Designing a minibinder against Interleukin-1

The target is Interleukin-1 from Jaculus jaculus: MCSLPMARYYIIKDADQKSLYIRDGHLLVGDPDSDNCSAEKICVLPNRGLDRTKVPIFLGIQGGSRCLACVKTREGPSLQLEDVNIEDLYKGGEQATRFTFFQSSLGSAFRLEAAAFPGWFLCGPSEPQQPVQLTKDSEPLAHTEFYFEQSR

The starting minibinder is: VSHSSSSSEDKRRFRALKKLLIQLAKEEGDDELVSMLESIDDDDYDDDVEYDLKWFLRVIIQQRLRQ

A model of the two together, with the target as the first chain:
Amino acid sequence: MCSLPMARYYIIKDADQKSLYIRDGHLLVGDPDSDNCSAEKICVLPNRGLDRTKVPIFLGIQGGSRCLACVKTREGPSLQLEDVNIEDLYKGGEQATRFTFFQSSLGSAFRLEAAAFPGWFLCGPSEPQQPVQLTKDSEPLAHTEFYFEQSR
Amino acid sequence: VSHSSSSSEDKRRFRALKKLLIQLAKEEGDDELVSMLESIDDDDYDDDVEYDLKWFLRVIIQQRLRQ
Repeated sequence: MCSLPMARYYIIKDADQKSLYIRDGHLLVGDPDSDNCSAEKICVLPNRGLDRTKVPIFLGIQGGSRCLACVKTREGPSLQLEDVNIEDLYKGGEQATRFTFFQSSLGSAFRLEAAAFPGWFLCGPSEPQQPVQLTKDSEPLAHTEFYFEQSR
Repeated sequence: VSHSSSSSEDKRRFRALKKLLIQLAKEEGDDELVSMLESIDDDDYDDDVEYDLKWFLRVIIQQRLRQ
């Protein structure tokens, strides 16, 4: 786990109460119990190197040893998991834009915009037990609203 | 944001923020957080550190308001 006392850990759920969890190295959204998994405790730290008014944050998995990253592929912006320690991102003081999400409030939920790709948001696909993805804001069936339940 | 011409006001605000967070961390029984906050020198004001502390304060307040 990340040793920084300020790190916050959340179980992140969508509007249908599906949770983020890890199976076979993939970050999925669904019912972890169906895969003999537990909901992933997502590590959150602020990115003080970007626009502070947009609430820039890093998102880590597996105790912060890997982080969510937004990268360009031939098919467009894509979510990947990179073997980077979230503590190193936080301490590095660099912008680290590909690892950054802007956390915006929508009622009691949050949306997570990729800092590297404005207008693209973290989403859960409509089918459960599928990888979490990035999607454009305009997609009508995208599940881009998430609830952060502090586990620590 | 550039350095403020009111450096003493910045240090006072920083100390007040740190004192509040230490109190909140003690109420939660988070001894590691208390130790980390107490290790921050009041005279070593840093805009980046203050932003992180403000971010953390908002997290705690939001958590308590949901209760």

Every structure and every change in binding described here comes from computation, not from measurement.

Should the binder carry M36->I/Y51->F/Q63->M, its affinity for the target is predicted to hold steady. In helix 2, I36 keeps the target's P5 but loses M6. In helix 3, F51 adds the target's P46 and P56 to its contacts with R48 and R52, while M63 trades a hydrogen bond to target Q150 for packing along F148, E149 and Q150. The binder shifts without net benefit, so the starting sequence remains the working design.

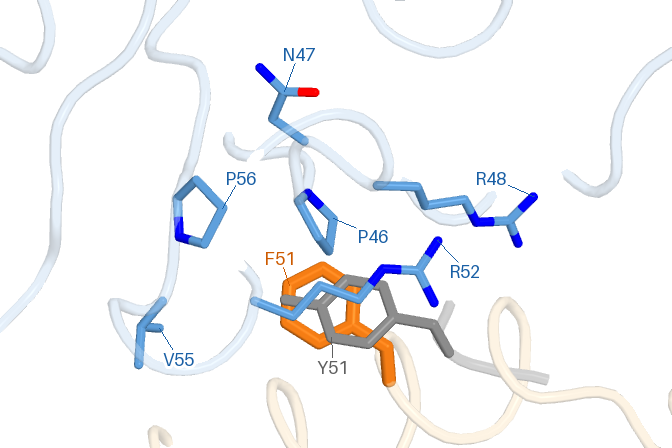
Y51->F, with the old side chain in gray, the new one in orange and target residues including P46, R48, R52 and P56 in blue. In every panel, a dashed line is a polar contact in that particular model; the discussion ignores those that don't recur across predictions.

With Y51->F alone, the modelled association with the target seems to hold. Without its hydroxyl, the ring again reaches the target's P46 and P56, suitably nonpolar partners. As the binder moves, however, its D52 stops packing against target R48 and Y90, and its W55 leaves R8 for Y10. Gains and losses may cancel, and the mutation is not kept.

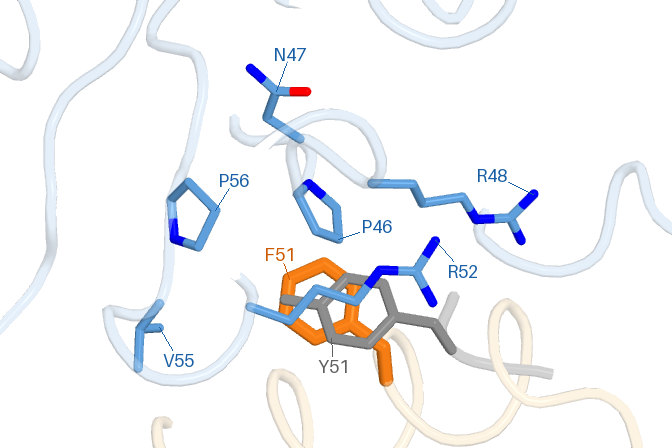
Y51->F beside the target's P46, R48, R52 and P56.

Engineered into the working design, H3->E/Y51->F/V59->I is predicted to preserve binding. Binder position 3, in a loop, has no stable contact before or after. F51 finds the same prolines, and in helix 3 the larger I59 leaves the target's R8 for the aromatic Y10, F110 and F148. Other packing is lost in the shift, including binder F56 against target M6, and the working design is unchanged.

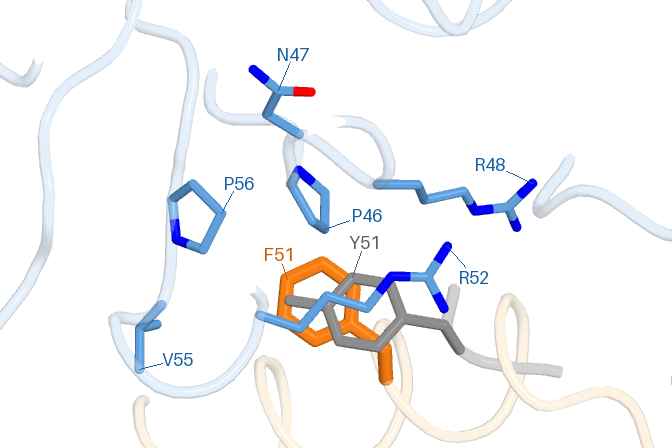
Y51->F among target residues P46, R48, R52 and P56.

Summary for L20->V/R66->A: a neutral change in predicted binding. Binder position 20, in helix 1, makes no lasting contact with either side chain. Near the end of helix 3, R66 only grazes the target's F148, so alanine gives up little. Neither mutation is carried forward.

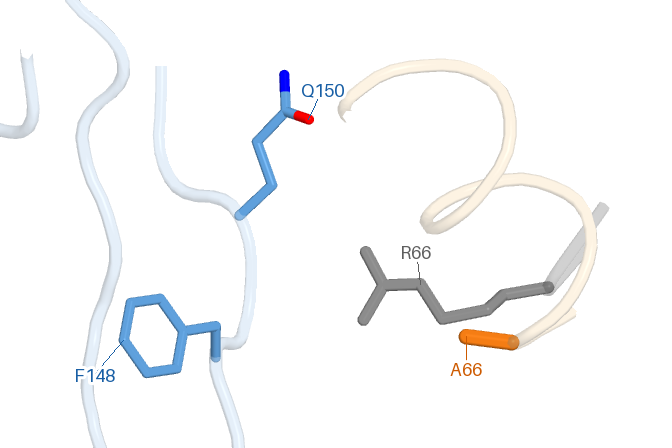
R66->A near the target's F148 and Q150.

The computed outcome of V59->I for engagement of the target is a loss. Isoleucine moves from the target's R8 to Y10 and F110, a reasonable match on its own. But the binder is repositioned, so that its Y51 loses packing against target R48, and its D52 against R48 and Y90. One extra carbon appears to cost more along the helix than it earns locally, and valine stays.

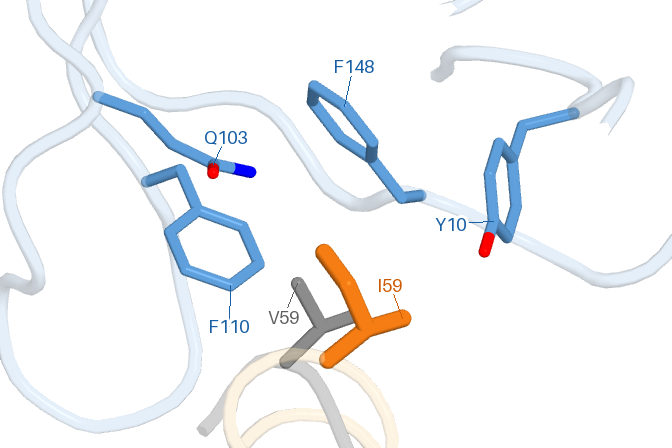
V59->I with target Y10, Q103, F110 and F148, the old binder overlaid on the new pose.

Should the binder carry M36->V/Q63->G, its affinity is expected to fall. V36 still touches the target's P5 and M6, whereas G63 loses the hydrogen bond to target Q150 and, unlike the earlier methionine, offers no packing in return. Glycine also tends to destabilize helices. That makes it the likelier cause, though the two mutations are not tested apart. Both are dropped.

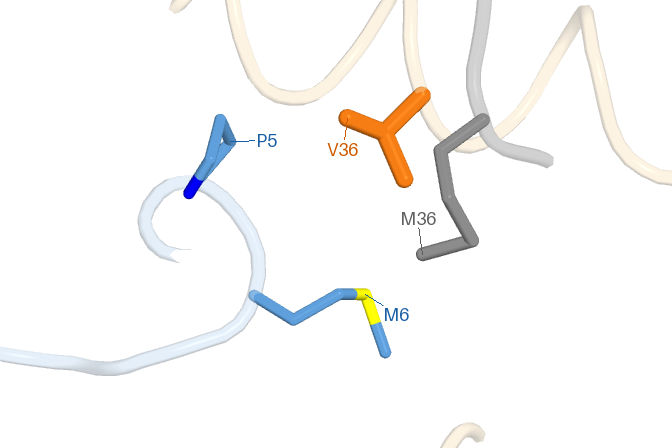
M36->V next to the target's P5 and M6.

With L33->M, the predicted association seems to improve. Leucine at this helix 2 position touches the target's P5, while the longer, more flexible methionine reaches M6 as well. The binder's W55 also gains packing against target M6 and L45. An unbranched chain plausibly settles better against this nonpolar stretch of loop, and M33 enters the working design.

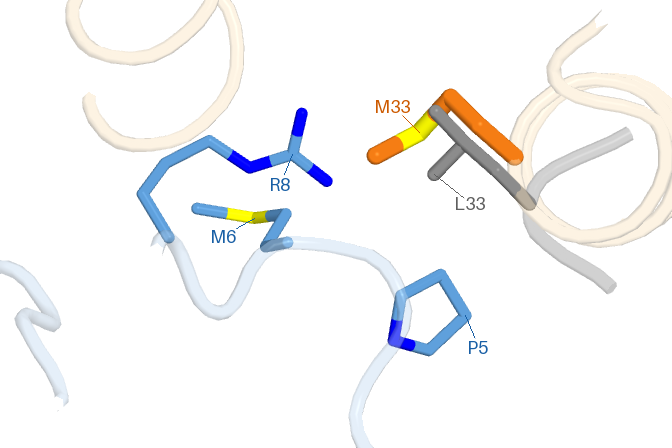
L33->M with target residues P5, M6 and R8.

Engineered into the new working design, D44->E/V59->I/Q63->M greatly loosens predicted binding. Binder loop position 44 has no steady partner either way. I59 again swaps the target's R8 for Y10 and F110, and M63 only brushes the target where glutamine hydrogen-bonded to Q150. The shifted binder also loses packing on target P5 and R48. This echoes the trouble with I59 alone, and the set is discarded.

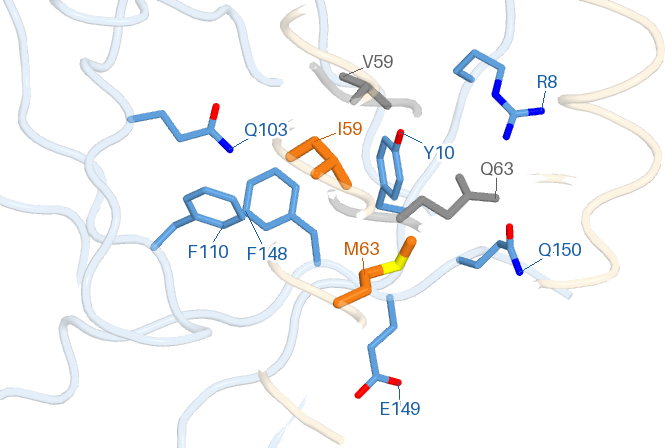
V59->I/Q63->M with the target's R8, Y10, F110, F148 and Q150.

Summary for E28->V/Y51->F: a large predicted setback. In the working design, E28 in helix 1 has no stable contact, and Y51 lies against the target's R48 and R52. The variant cannot be placed reliably on the target and is not kept. Since F51 was harmless earlier, the known contacts do not explain this result.

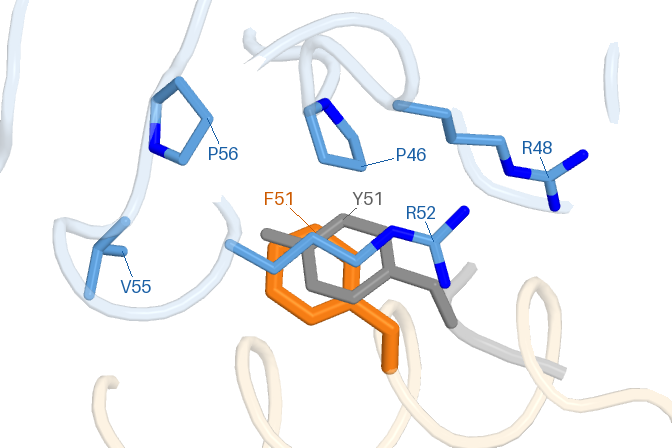
Y51->F and the target's P46, R48, R52 and P56.

The modelled outcome of V59->I/Q63->M is a large loss. I59 exchanges the target's R8 for Y10, and M63 still rests against target Q150 but without the hydrogen bond. The binder shifts, taking its M33 and W55 off target M6. Undoing these contacts, which arrived with M33, may be part of the cost. The working design stands.

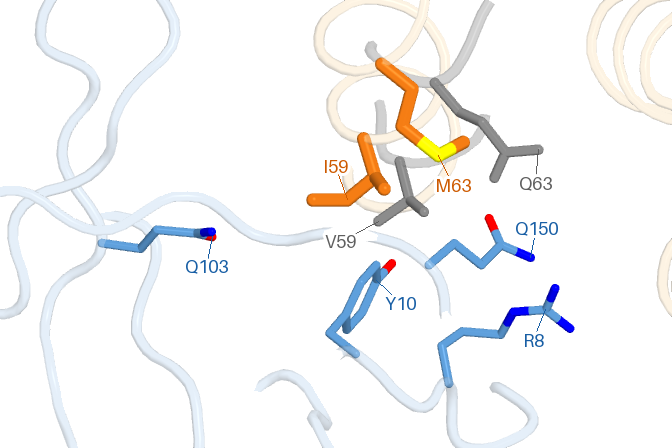
V59->I/Q63->M beside target R8, Y10, Q103 and Q150.

Should the binder carry M33->I, its predicted affinity will fall sharply. Methionine lies against the target's P5 and M6, but with isoleucine no dependable bound arrangement emerges. Leucine, isoleucine and methionine are all hydrophobic and similar in size, so shape probably separates them, with a branch next to the backbone suiting this site least. M33 stays.

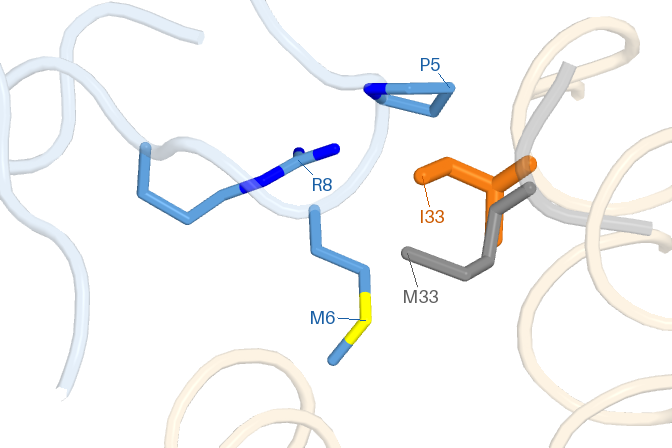
M33->I near the target's P5, M6 and R8.

With D30->S/V59->I, the computed association seems to deteriorate badly. The binder's D30, in a loop, forms a salt bridge with the target's R8, and V59 packs against the same arginine. Serine removes the charge, while I59 has already proved unfavorable alone. Disturbing both partners of R8 may be too much, but the variant's placement is too uncertain to tell. Neither mutation is retained.

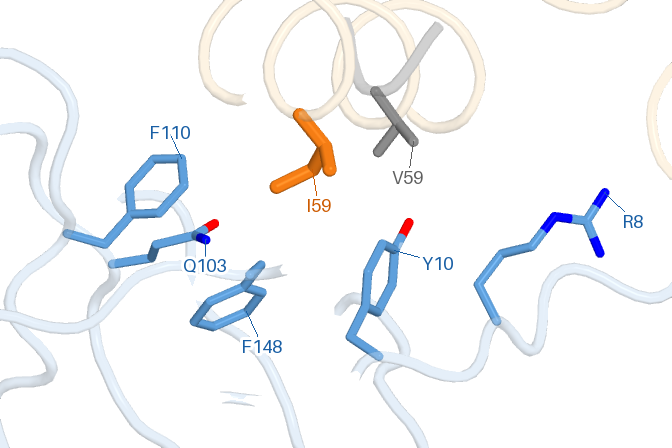
V59->I with the target's R8, Y10, F110 and F148.

Engineered into the working design, Y51->F/W55->V tightens predicted binding. The binder's W55 spanned the target's M6, R8, V44, L45 and P46, and valine keeps only P46. F51 adds target P46 and P56. The binder resettles, with its M33 moving from target P5 and M6 to R8, its D52 meeting P46, and its R58 hydrogen-bonding to S105. F51 alone was neutral in the starting sequence, so removing the bulky tryptophan may let helix 3 sit better, perhaps in concert with F51. Both mutations are carried forward.

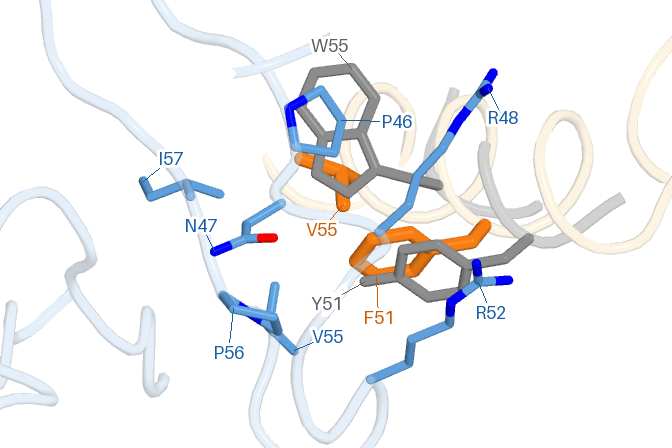
Y51->F/W55->V among the target's P46, R48, R52, P56 and I57.

Summary for D48->Y/F51->E: a major setback in predicted binding. In helix 3, D48 packs against the target's R48 and forms a salt bridge with R52, while F51 lies among those arginines and P46 and P56. The variant has no trustworthy position on the target and is set aside. Tyrosine cannot form the salt bridge, and glutamate is probably a poor substitute for a ring against prolines, even with positive charges nearby.

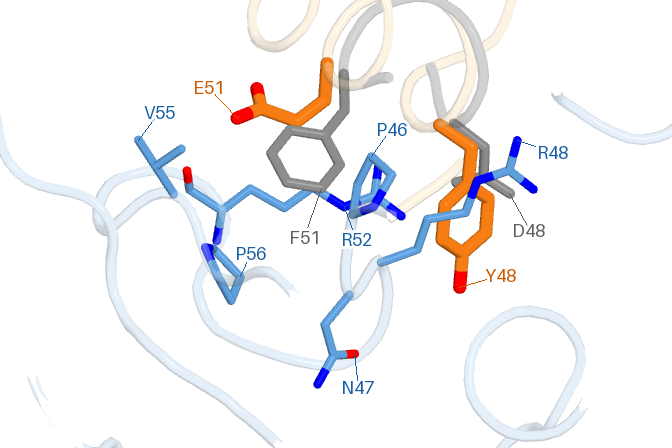
D48->Y/F51->E overlaid on the earlier design's pose, with target P46, R48, R52 and P56.

The predicted outcome of V49->Q/F51->V/Q62->I is a heavy loss. All three sit in helix 3. V49 only skims the target's R48, but F51 is well packed, and Q62 hydrogen-bonds to the target backbone at S108, F146 and F148. No reliable complex emerges, and the set is rejected. Losing the ring or putting a branched chain at position 62 could each contribute.

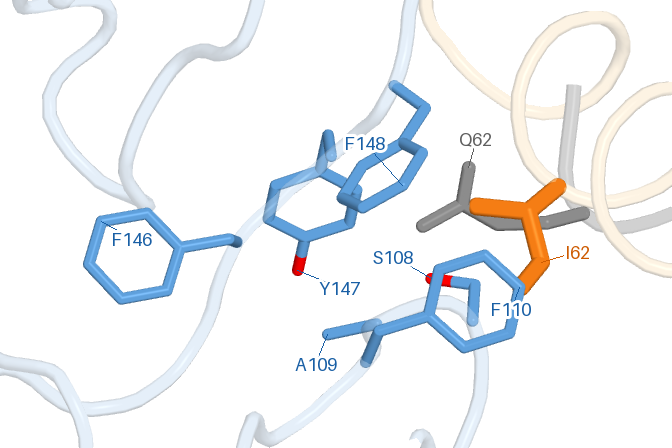
Q62->I overlaid on the earlier design's pose, with target S108, F110, F146, Y147 and F148.

Should the binder carry D48->E/Q62->L, its affinity is expected to fall steeply. E48 keeps the salt bridge to the target's R52 and adds one to R48, which looks harmless. L62 retains packing against target F110 but loses Y147 and the backbone hydrogen bonds. A bulky nonpolar group may sit poorly beside those polar backbone atoms, although E48 cannot be cleared of blame. The pair is dropped.

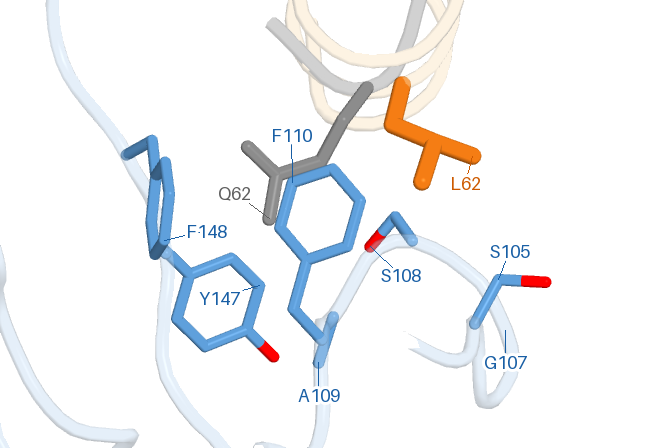
Q62->L beside the target's S108, F110, Y147 and F148.

With D47->E/D52->M, the modelled association seems to deteriorate. In helix 3, E47 replaces a backbone hydrogen bond to the target's R52 with packing and a salt bridge. M52 spreads over target M6, R8, V44, L45 and P46, but gives up aspartate's salt bridge to R48 and hydrogen bond to Y90. The binder's F51 also leaves R48. Broader packing apparently fails to repay these losses, and both aspartates stay.

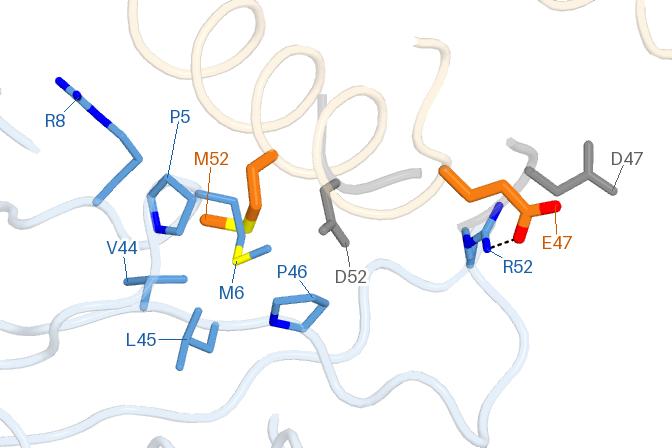
D47->E/D52->M with target M6, R8, V44, P46 and R52.

Engineered into the working design, E28->V/I40->L/Q62->A is predicted to tighten binding. V28 gains a backbone hydrogen bond to the target's Q150, while binder loop position 40 still has no steady contact. A62 gives up glutamine's hydrogen bonds and packs against target S108 and F110. Elsewhere, binder D48 gains a salt bridge to target R48, and binder F56 and R66 reach P46 and S108, respectively. A small, helix-friendly alanine may allow a closer fit, but no mutation is isolated here. All three are kept.

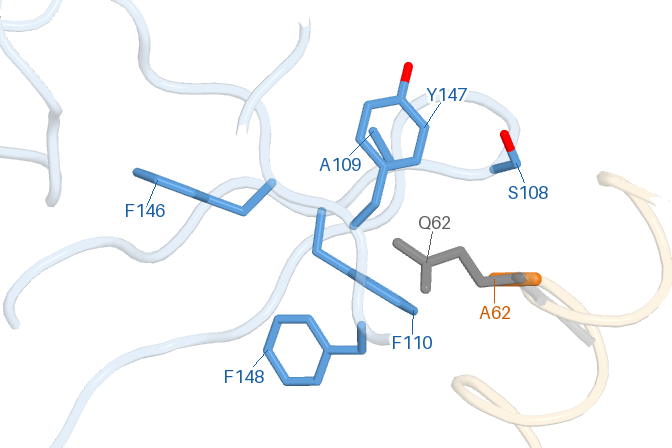
Q62->A with the target's S108, F110, Y147 and F148.

This is the best design overall, predicted to bind far better than the start. It carries E28->V/L33->M/I40->L/Y51->F/W55->V/Q62->A, and its modelled interface is a confident one.

Its sequence is: VSHSSSSSEDKRRFRALKKLLIQLAKEVGDDEMVSMLESLDDDDYDDDVEFDLKVFLRVIIAQRLRQ

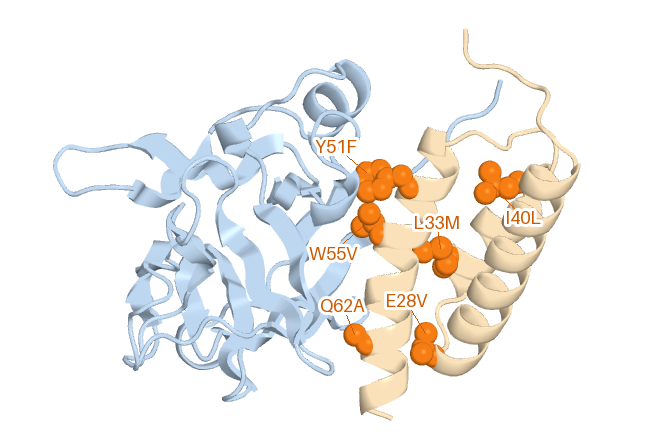
The whole final complex, with the target in pale blue, the binder in pale orange and side chains that differ from the start as orange spheres.

The predictions favor a binder that meets this target's arginines with acidic side chains. The binder's D30 and E32 pair with target R8, its D48 with R48 and R52, and its D52 with R48, while also hydrogen-bonding to Y90. Nonpolar packing accompanies these charges. A flexible methionine at binder position 33 lies against R8, M36 covers the target's P5 and M6, and an aromatic ring at position 51 sits among target P46, R48, R52 and P56.

Further along helix 3, the predictions favor small side chains: valine at 55 against the target's P46, valine at 59 against Y10, F110 and F148, and alanine at 62 against S108 and F110. Polar residues finish the interface, with binder Q63 hydrogen-bonding to the backbone of target F148 and binder R66 pairing with E149.

The clearest thing to avoid is isoleucine at binder position 33 or 59, since each lowers predicted binding on its own. Evidence from combined mutations also argues against removing the charge at 30, 48 or 52, losing the ring at 51, placing leucine or isoleucine at 62, and putting glycine at 63. A side chain that touches more of this target does not necessarily help, so each mutation is best judged by how the whole binder settles afterward.